The binder covered a patch of a BFN domain-containing protein from a Spirochaetales bacterium, where several strands formed a largely nonpolar floor. A short loop carrying a proline and a methionine bordered this floor, and a longer loop offered arginine side chains and backbone groups available for hydrogen bonding.

Target sequence: MAEDWTEVEPRGVVIDPMTGDPAVLLEDPRHTSIIAVPADPSTATAIISELEGIQRDPSHTLLYRFFIRHGVRVTRLELSVSRDREVVANIIYSFAGEVCVMDVRPVDGLIVAIQTNAPILAAGALIHSRISTASPRVLDGRDLLILSRTHDRR

The starting design was a helical minibinder of 78 residues: SSLREKVKPALRLFKDNLYNIEVFAIINGASIEEFYEKNLERFVEYLREQSDDEEEIEELVEEFKAAYEEVKEELEQQ

In silico complex, binder last:
Amino acid sequence: MAEDWTEVEPRGVVIDPMTGDPAVLLEDPRHTSIIAVPADPSTATAIISELEGIQRDPSHTLLYRFFIRHGVRVTRLELSVSRDREVVANIIYSFAGEVCVMDVRPVDGLIVAIQTNAPILAAGALIHSRISTASPRVLDGRDLLILSRTHDRR
Amino acid sequence: SSLREKVKPALRLFKDNLYNIEVFAIINGASIEEFYEKNLERFVEYLREQSDDEEEIEELVEEFKAAYEEVKEELEQQ
């Protein structure tokens, strides 16, 4: 079923104190809608590095270079919810004059969207409404060691 | 103190999470007070993993509680 779509931007990674797990926060430009996408520590680290401009993830960068070389244009990432209430992601891209869809892990889709500067759209079922305009305080490069430590606990 | 230097990156993280109180409450379906208590719990647990020095731990815990009062004032201004 088609839902209302809201364009969102990644704000960064936070650690949820209730679960101890990282999550990628995304918001619309007006800060009225917020989304959390669960991430494991290694992909959370990669997203921090992308957003901070510290390092582009090598595997996704290889994929990005393949896209450019072969005329693949990422047009958007779509985030939605499955029947099992899991976050799902689709990359919409054009290739050889055709519109194509690729099902991906949400965190991989986020890295691709960040690297390609593609818009990210979120289905209404994912959106948590908020009234506050306060900006979230997110992790940065100084926090990467902490995320590596939590990964080792698994 | 030596504990403070050892945990400085984590201290920043836990303090920054205090500014995310409303966001965490929304995501988790929890009250702002419940989020704060959980954040404090995790901070204390982290400190006890790093040190047995109760005096240094208590000093950092009091600093954390004072940081929360500052956050509350900022959130009330919004």

Its first helix lay across target V14, L25, I34 and A36 and reached the long loop, H128 to R137. Its second helix rested against the short loop at target P17 and M18. Each mutant was made from the best design so far, called the baseline, and compared with it. All structures and outcomes described here were predictions from a structural model, unverified by experiment.

The first mutant was N39→D/Q78→N. Binder N39, in the second helix, had rested on target P17, while Q78, at the end of the chain, had only grazed target S132 and A134. The predicted binding outlook was strongly positive. D39 made little contact with P17, but N78 settled against target I131, and binder E22 gained a salt bridge to target R130. A better hold on the long loop may have explained the gain, although neither replacement was tested alone. Both were carried forward as the new baseline.

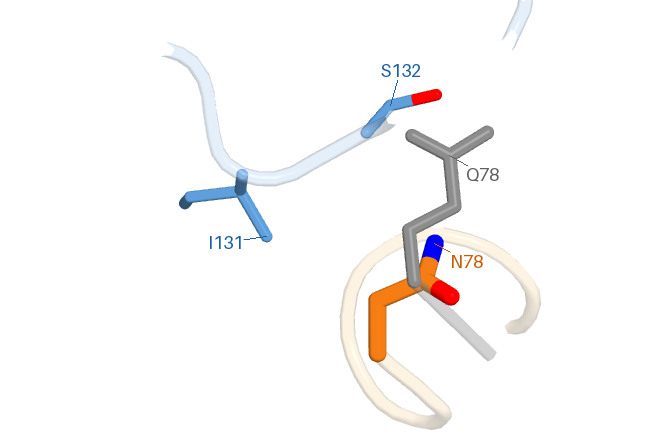
Q78→N beside target I131 and S132, with the old binder laid onto the new pose, the old side chain in gray, the new one in orange and target residues in blue. Only one of the repeated predictions is pictured each time, with dashes for its possible hydrogen bonds; a bond that most other predictions lack is treated as absent in the text.

R12→K/E22→D shortened two side chains in the first helix while keeping their charges. Binder R12 had lain against target R142 and paired with D143; E22 had paired with target R130 and hydrogen-bonded to the backbone of I131 and S132. These replacements were expected to lower affinity. K12 found no lasting contact, and D22 kept the salt bridge and the S132 bond but lost I131. Reach and shape therefore seemed to matter beyond charge, at one site or both.

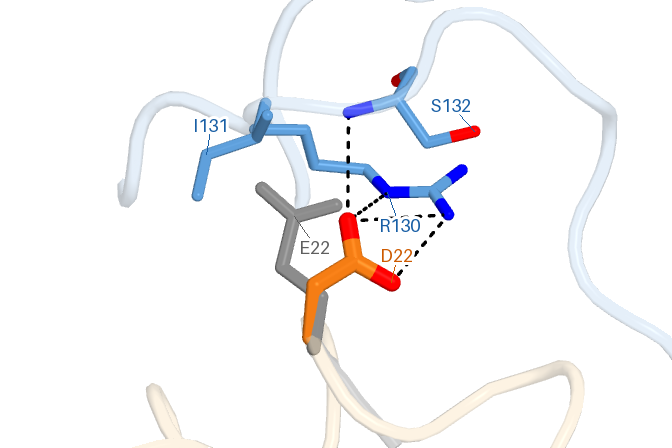
E22→D with target R130, I131 and S132.

I26→M changed a first-helix residue that had leaned on target H128. For this mutant, predicted affinity fell far below the baseline. Methionine touched target H128, S129 and R130, while binder E22 lost its salt bridge to R130. The longer, more flexible chain may have gained its contacts at its neighbor's expense.

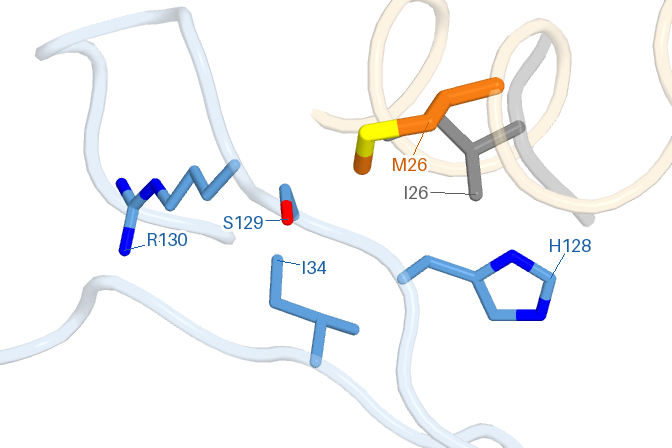
I26→M among target I34, H128, S129 and R130.

E22→Y/I27→V replaced the glutamate that held the long loop and trimmed an isoleucine that sat on target A36. Once the pair was introduced, the modelled interaction weakened greatly. The binder could not be placed reliably, so there were no new contacts to interpret. Losing the carboxylate, covering less of the floor, or both could have been responsible.

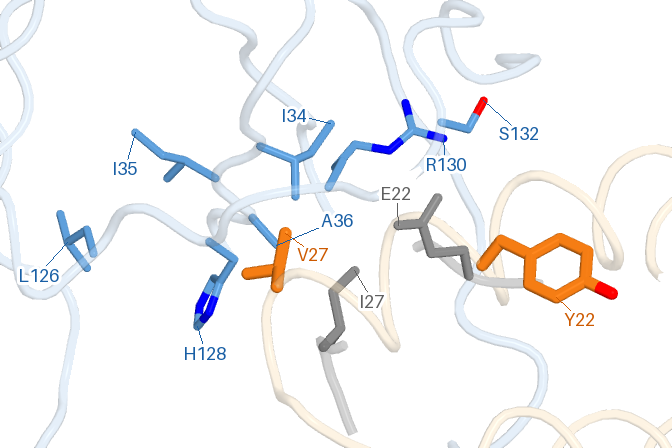
E22→Y/I27→V laid onto the baseline pose, near target I34, A36, H128, R130 and S132.

R12→G/F24→L removed the arginine paired with target D143 and exchanged a first-helix ring that had spread over target V14, I15, D16 and P17. Predicted affinity afterward was much reduced. G12 had no stable partner, and L24 reached only P17. Leucine probably could not cover the strand as the broad ring had, but glycine also tends to destabilize helices, so the loss could not be assigned to either alone.

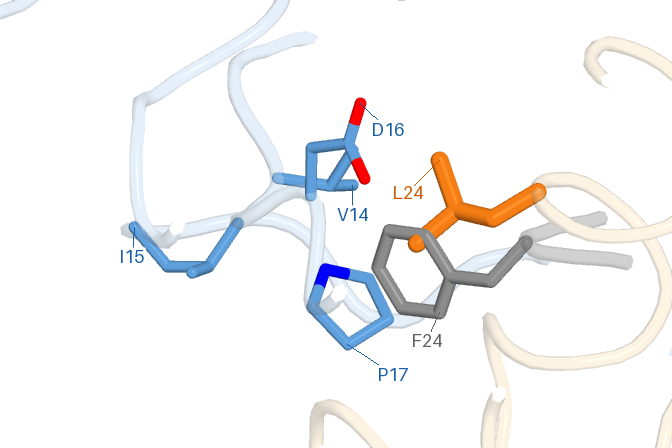
F24→L against target V14, I15, D16 and P17.

V23→D put a charge where the first helix had nestled against target L25, R130 and P136. The computed outlook for binding was strongly negative. The binder shifted, and D23 touched target I34 and formed a salt bridge with R130. That pairing probably did not repay the cost of stripping water from a carboxylate on the nonpolar floor.

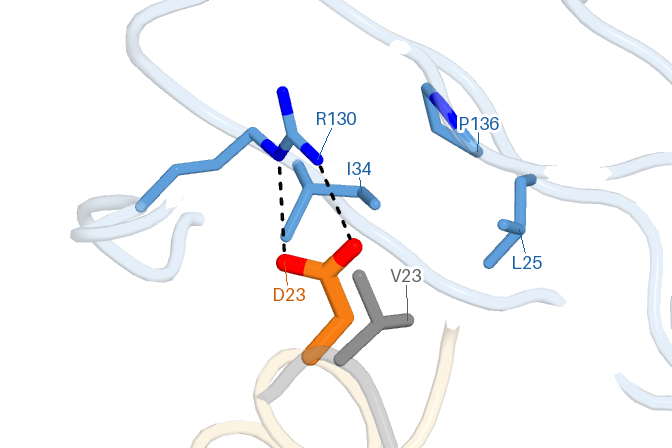
V23→D among target L25, I34, R130 and P136.

N20→R/E22→I altered two residues that bonded to the long loop's backbone: binder N20 at target R137, where it also touched P136, and E22 at target I131 and S132. The pair was expected to lower affinity sharply. No trustworthy bound arrangement emerged. Isoleucine has no side-chain hydrogen-bonding group, and arginine may have been too long and too positive for a site beside R137.

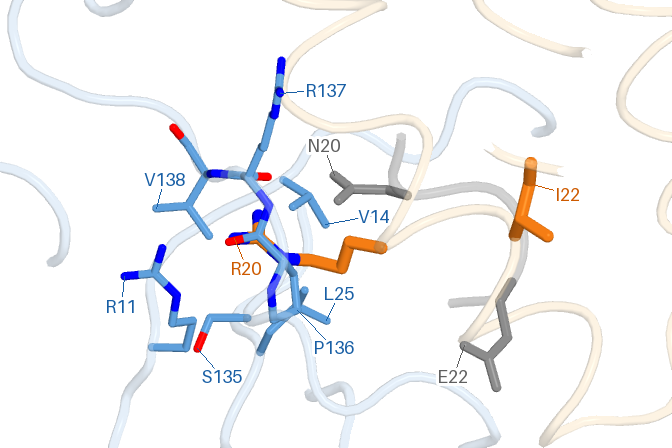
N20→R/E22→I laid onto the baseline pose, near target V14, L25, P136 and R137.

In D16→E/F35→K, binder D16 had formed a salt bridge with target R137, and F35, in the second helix, had covered target P17 and M18. For this mutant, predicted affinity fell relative to the baseline. The binder moved, E16 made no steady contact, and K35 paired with the target's own D16. One salt bridge had been traded for another, and this mutant alone could not show which replacement was costly.

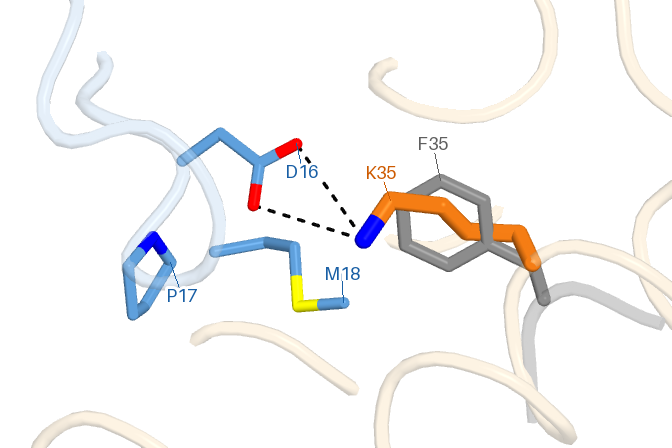
F35→K with target D16, P17 and M18.

N28→H/D39→I also involved the short loop. Binder N28 had hydrogen-bonded to target D16 and touched M18, while D39 had just brushed target P17. With both replacements in place, the predicted interaction weakened. H28 kept the hydrogen bond and I39 met P17, so the local contacts did not explain the result. Across the interface, however, binder E22 lost its links to target R130 and the I131 backbone, which may have contributed.

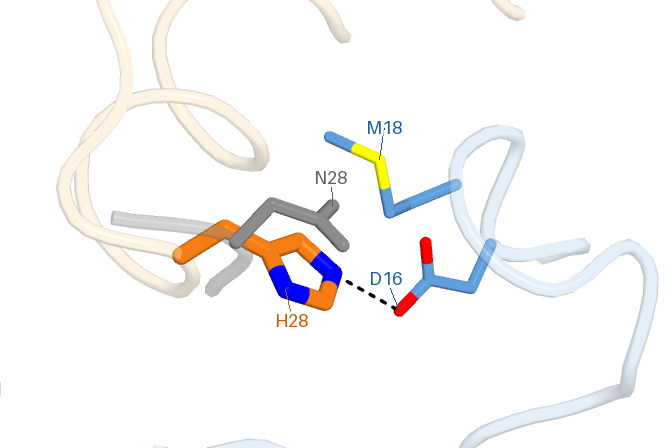
N28→H beside target D16 and M18.

E22→G removed the side chain that engaged target R130, I131 and S132, and changed nothing else. Computed affinity after this replacement was greatly reduced. G22 held on to nothing, and the binder adopted a different pose. This suggested that the glutamate helped to position the binder, although glycine may also have loosened the helix.

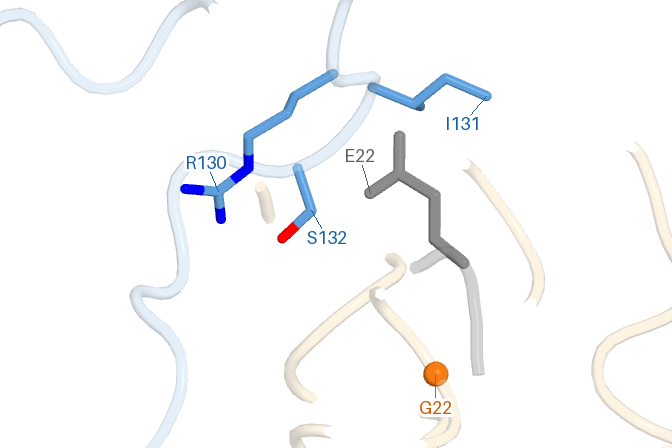
E22→G with target R130, I131 and S132.

Y19→R replaced a first-helix ring that had lain against target R137. Its predicted binding outlook was strongly negative. R19 still touched R137, but now brought positive charges close together. Repulsion in place of a favorable contact between ring and arginine was the likely cause.

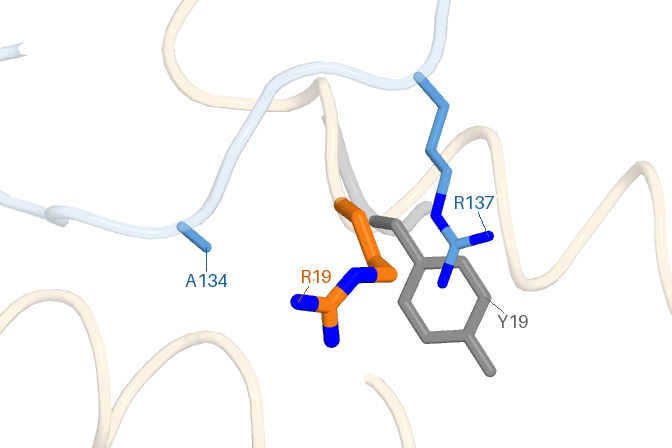
Y19→R near target A134 and R137.

E22→F/V23→I put a ring in place of the loop-binding glutamate and enlarged the valine that touched target L25, R130 and P136. Together they were expected to lower affinity substantially. The model gave no dependable placement for the binder. Phenylalanine's inability to make the glutamate's hydrogen bonds was a plausible reason, though the isoleucine's share remained unknown.

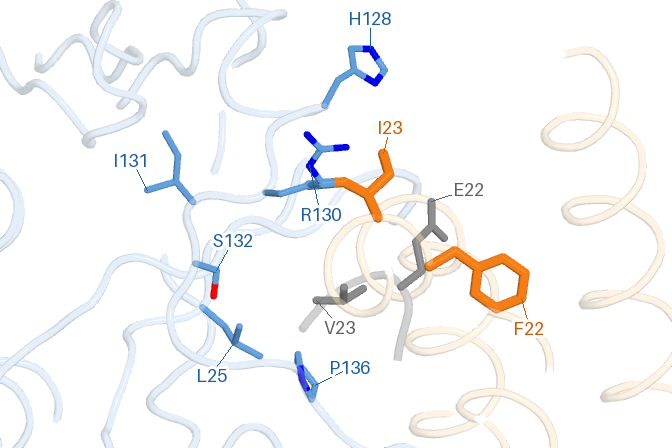
E22→F/V23→I with target L25, R130, I131, S132 and P136.

D16→Q/V23→I combined that same enlargement over target L25 with neutralizing the binder aspartate paired with target R137. For this mutant, modelled affinity dropped below the baseline. Q16 lost the salt bridge but bonded to the backbone of target V138, and I23 touched target I34 and P136 while leaving L25. Either the missing charge or the altered fit on the floor could have accounted for the drop.

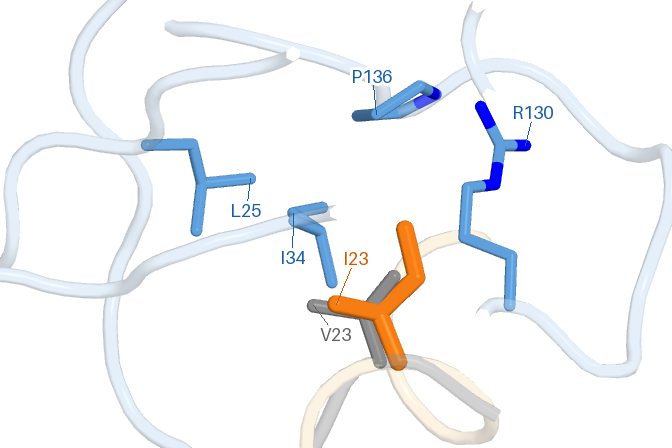
V23→I among target L25, I34, R130 and P136.

R12→E reversed the charge of the binder residue that met target R142 and D143. Once it was introduced, the predicted interaction weakened greatly. E12 had no lasting contact, the pose shifted, and binder N20 came away from target P136. Repulsion from the acidic target residues D140 and D143 may have added to the loss of the salt bridge.

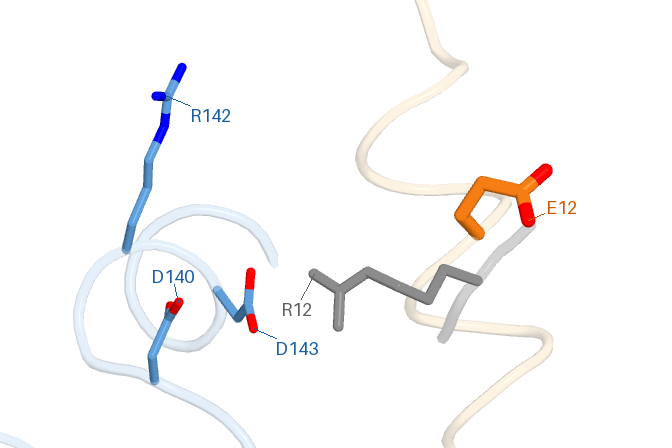
R12→E near target D140, R142 and D143.

N20→S/R42→Y affected both borders of the site. Binder N20 had bonded to the backbone of target R137, and R42, in the second helix, to that of target P17. Expected affinity after these replacements was much lower. The binding position was too uncertain to read contacts from. Serine may have been too short to reach R137, but the tyrosine could also have contributed.

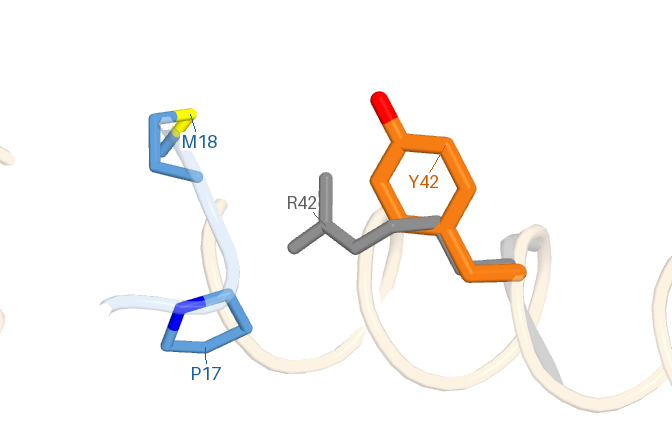
R42→Y laid onto the baseline pose, beside target P17 and M18.

N20→W placed a bulky ring system where the asparagine had fitted against target P136 and R137. The modelled outlook for binding was strongly negative. W20 touched target V14, L25, P136 and V138 and still bonded to the R137 backbone, but the binder shifted, and its D16 and Y19 no longer lay against R137. Making room for tryptophan apparently cost more than its added contacts returned.

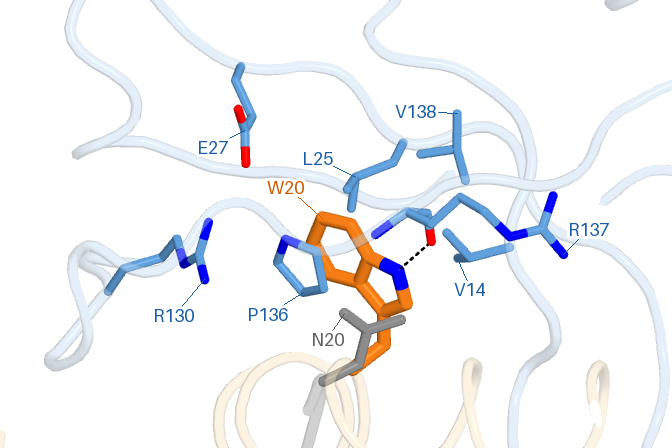
N20→W among target V14, L25, P136, R137 and V138.

F35→K, this time alone, exchanged the ring that covered target P17 and M18 for a lysine. It was expected to raise affinity, and it was carried into the baseline. K35 formed a salt bridge with target D16, and the pose shifted so that binder L13 and F14 met P17, with F14 adding a backbone-to-backbone hydrogen bond. These gains seemingly outweighed the loss of binder R12's salt bridge to target D143. The comparison also pointed to D16→E as the liability when it had accompanied this lysine.

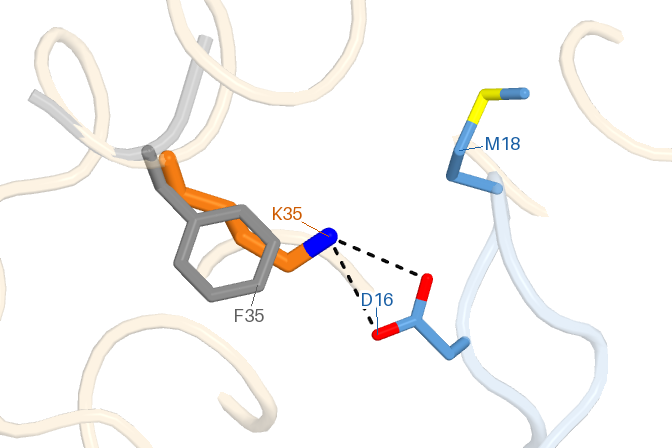
F35→K beside target D16 and M18, with the old binder laid onto the new pose.

K6→Y/R42→K was made on that new baseline, in which binder K6, early in the first helix, had no steady target contact and R42 rested on target M18. For this mutant, predicted affinity stayed about level. Y6 likewise found no partner and K42 still touched M18, so the interface probably changed little. Neither replacement was kept.

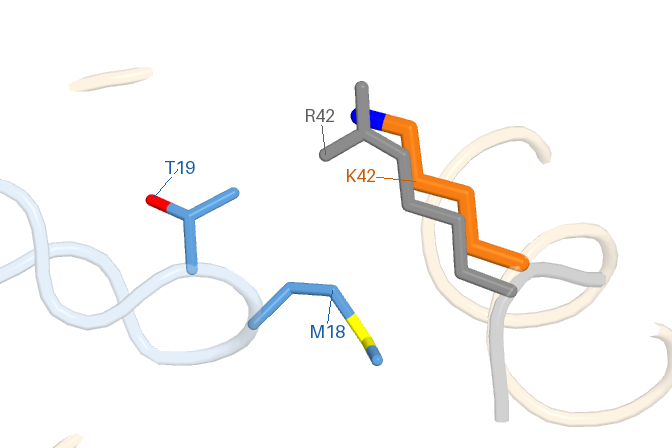
R42→K beside target M18 and T19.

The best design overall was therefore F35→K/N39→D/Q78→N, which had a confidently modelled interface and was predicted to bind far better than the start.

Final sequence: SSLREKVKPALRLFKDNLYNIEVFAIINGASIEEKYEKDLERFVEYLREQSDDEEEIEELVEEFKAAYEEVKEELEQN

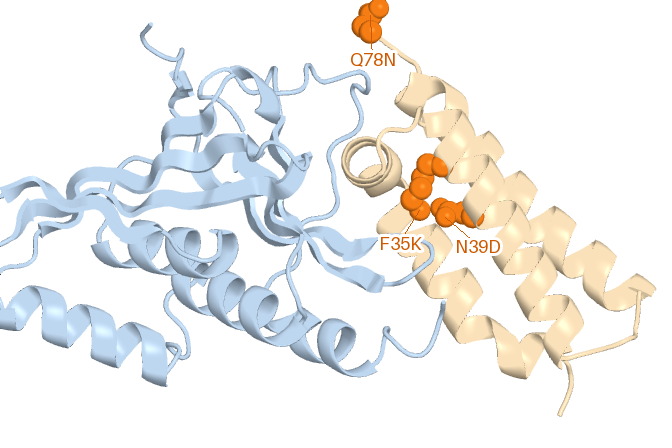
The whole final complex, with the target in pale blue, the binder in pale orange and side chains that differ from the start as orange spheres.

Taken together, the predictions favored a first helix with well-fitted nonpolar residues on the target's floor: binder V23 on V14 and L25, the F24 ring across V14 to D16 and D21 to A23, I26 on I34 and H128, and I27 on A36 and P38. Beside these they favored polar side chains able to reach the target's backbone, with binder N20 bonding to I15 and R137, and E22 to I131 and S132, and an uncharged ring at binder position 19. Every mutant that altered N20 or E22 fared worse. Around the short loop, they favored a lysine at binder position 35 to pair with target D16, while binder L13, F14 and N17 covered P17, and D39, R42 and F64 surrounded M18. D39 and N78 were supported only as a pair.

The predictions argued against a negative charge at binder position 12 or 23, a positive charge at 19, a bulky ring at 20, a methionine at 26 and loss of the side chain at 22. They tended to reward a new contact only when the binder's existing hold on the floor and the long loop's backbone survived it.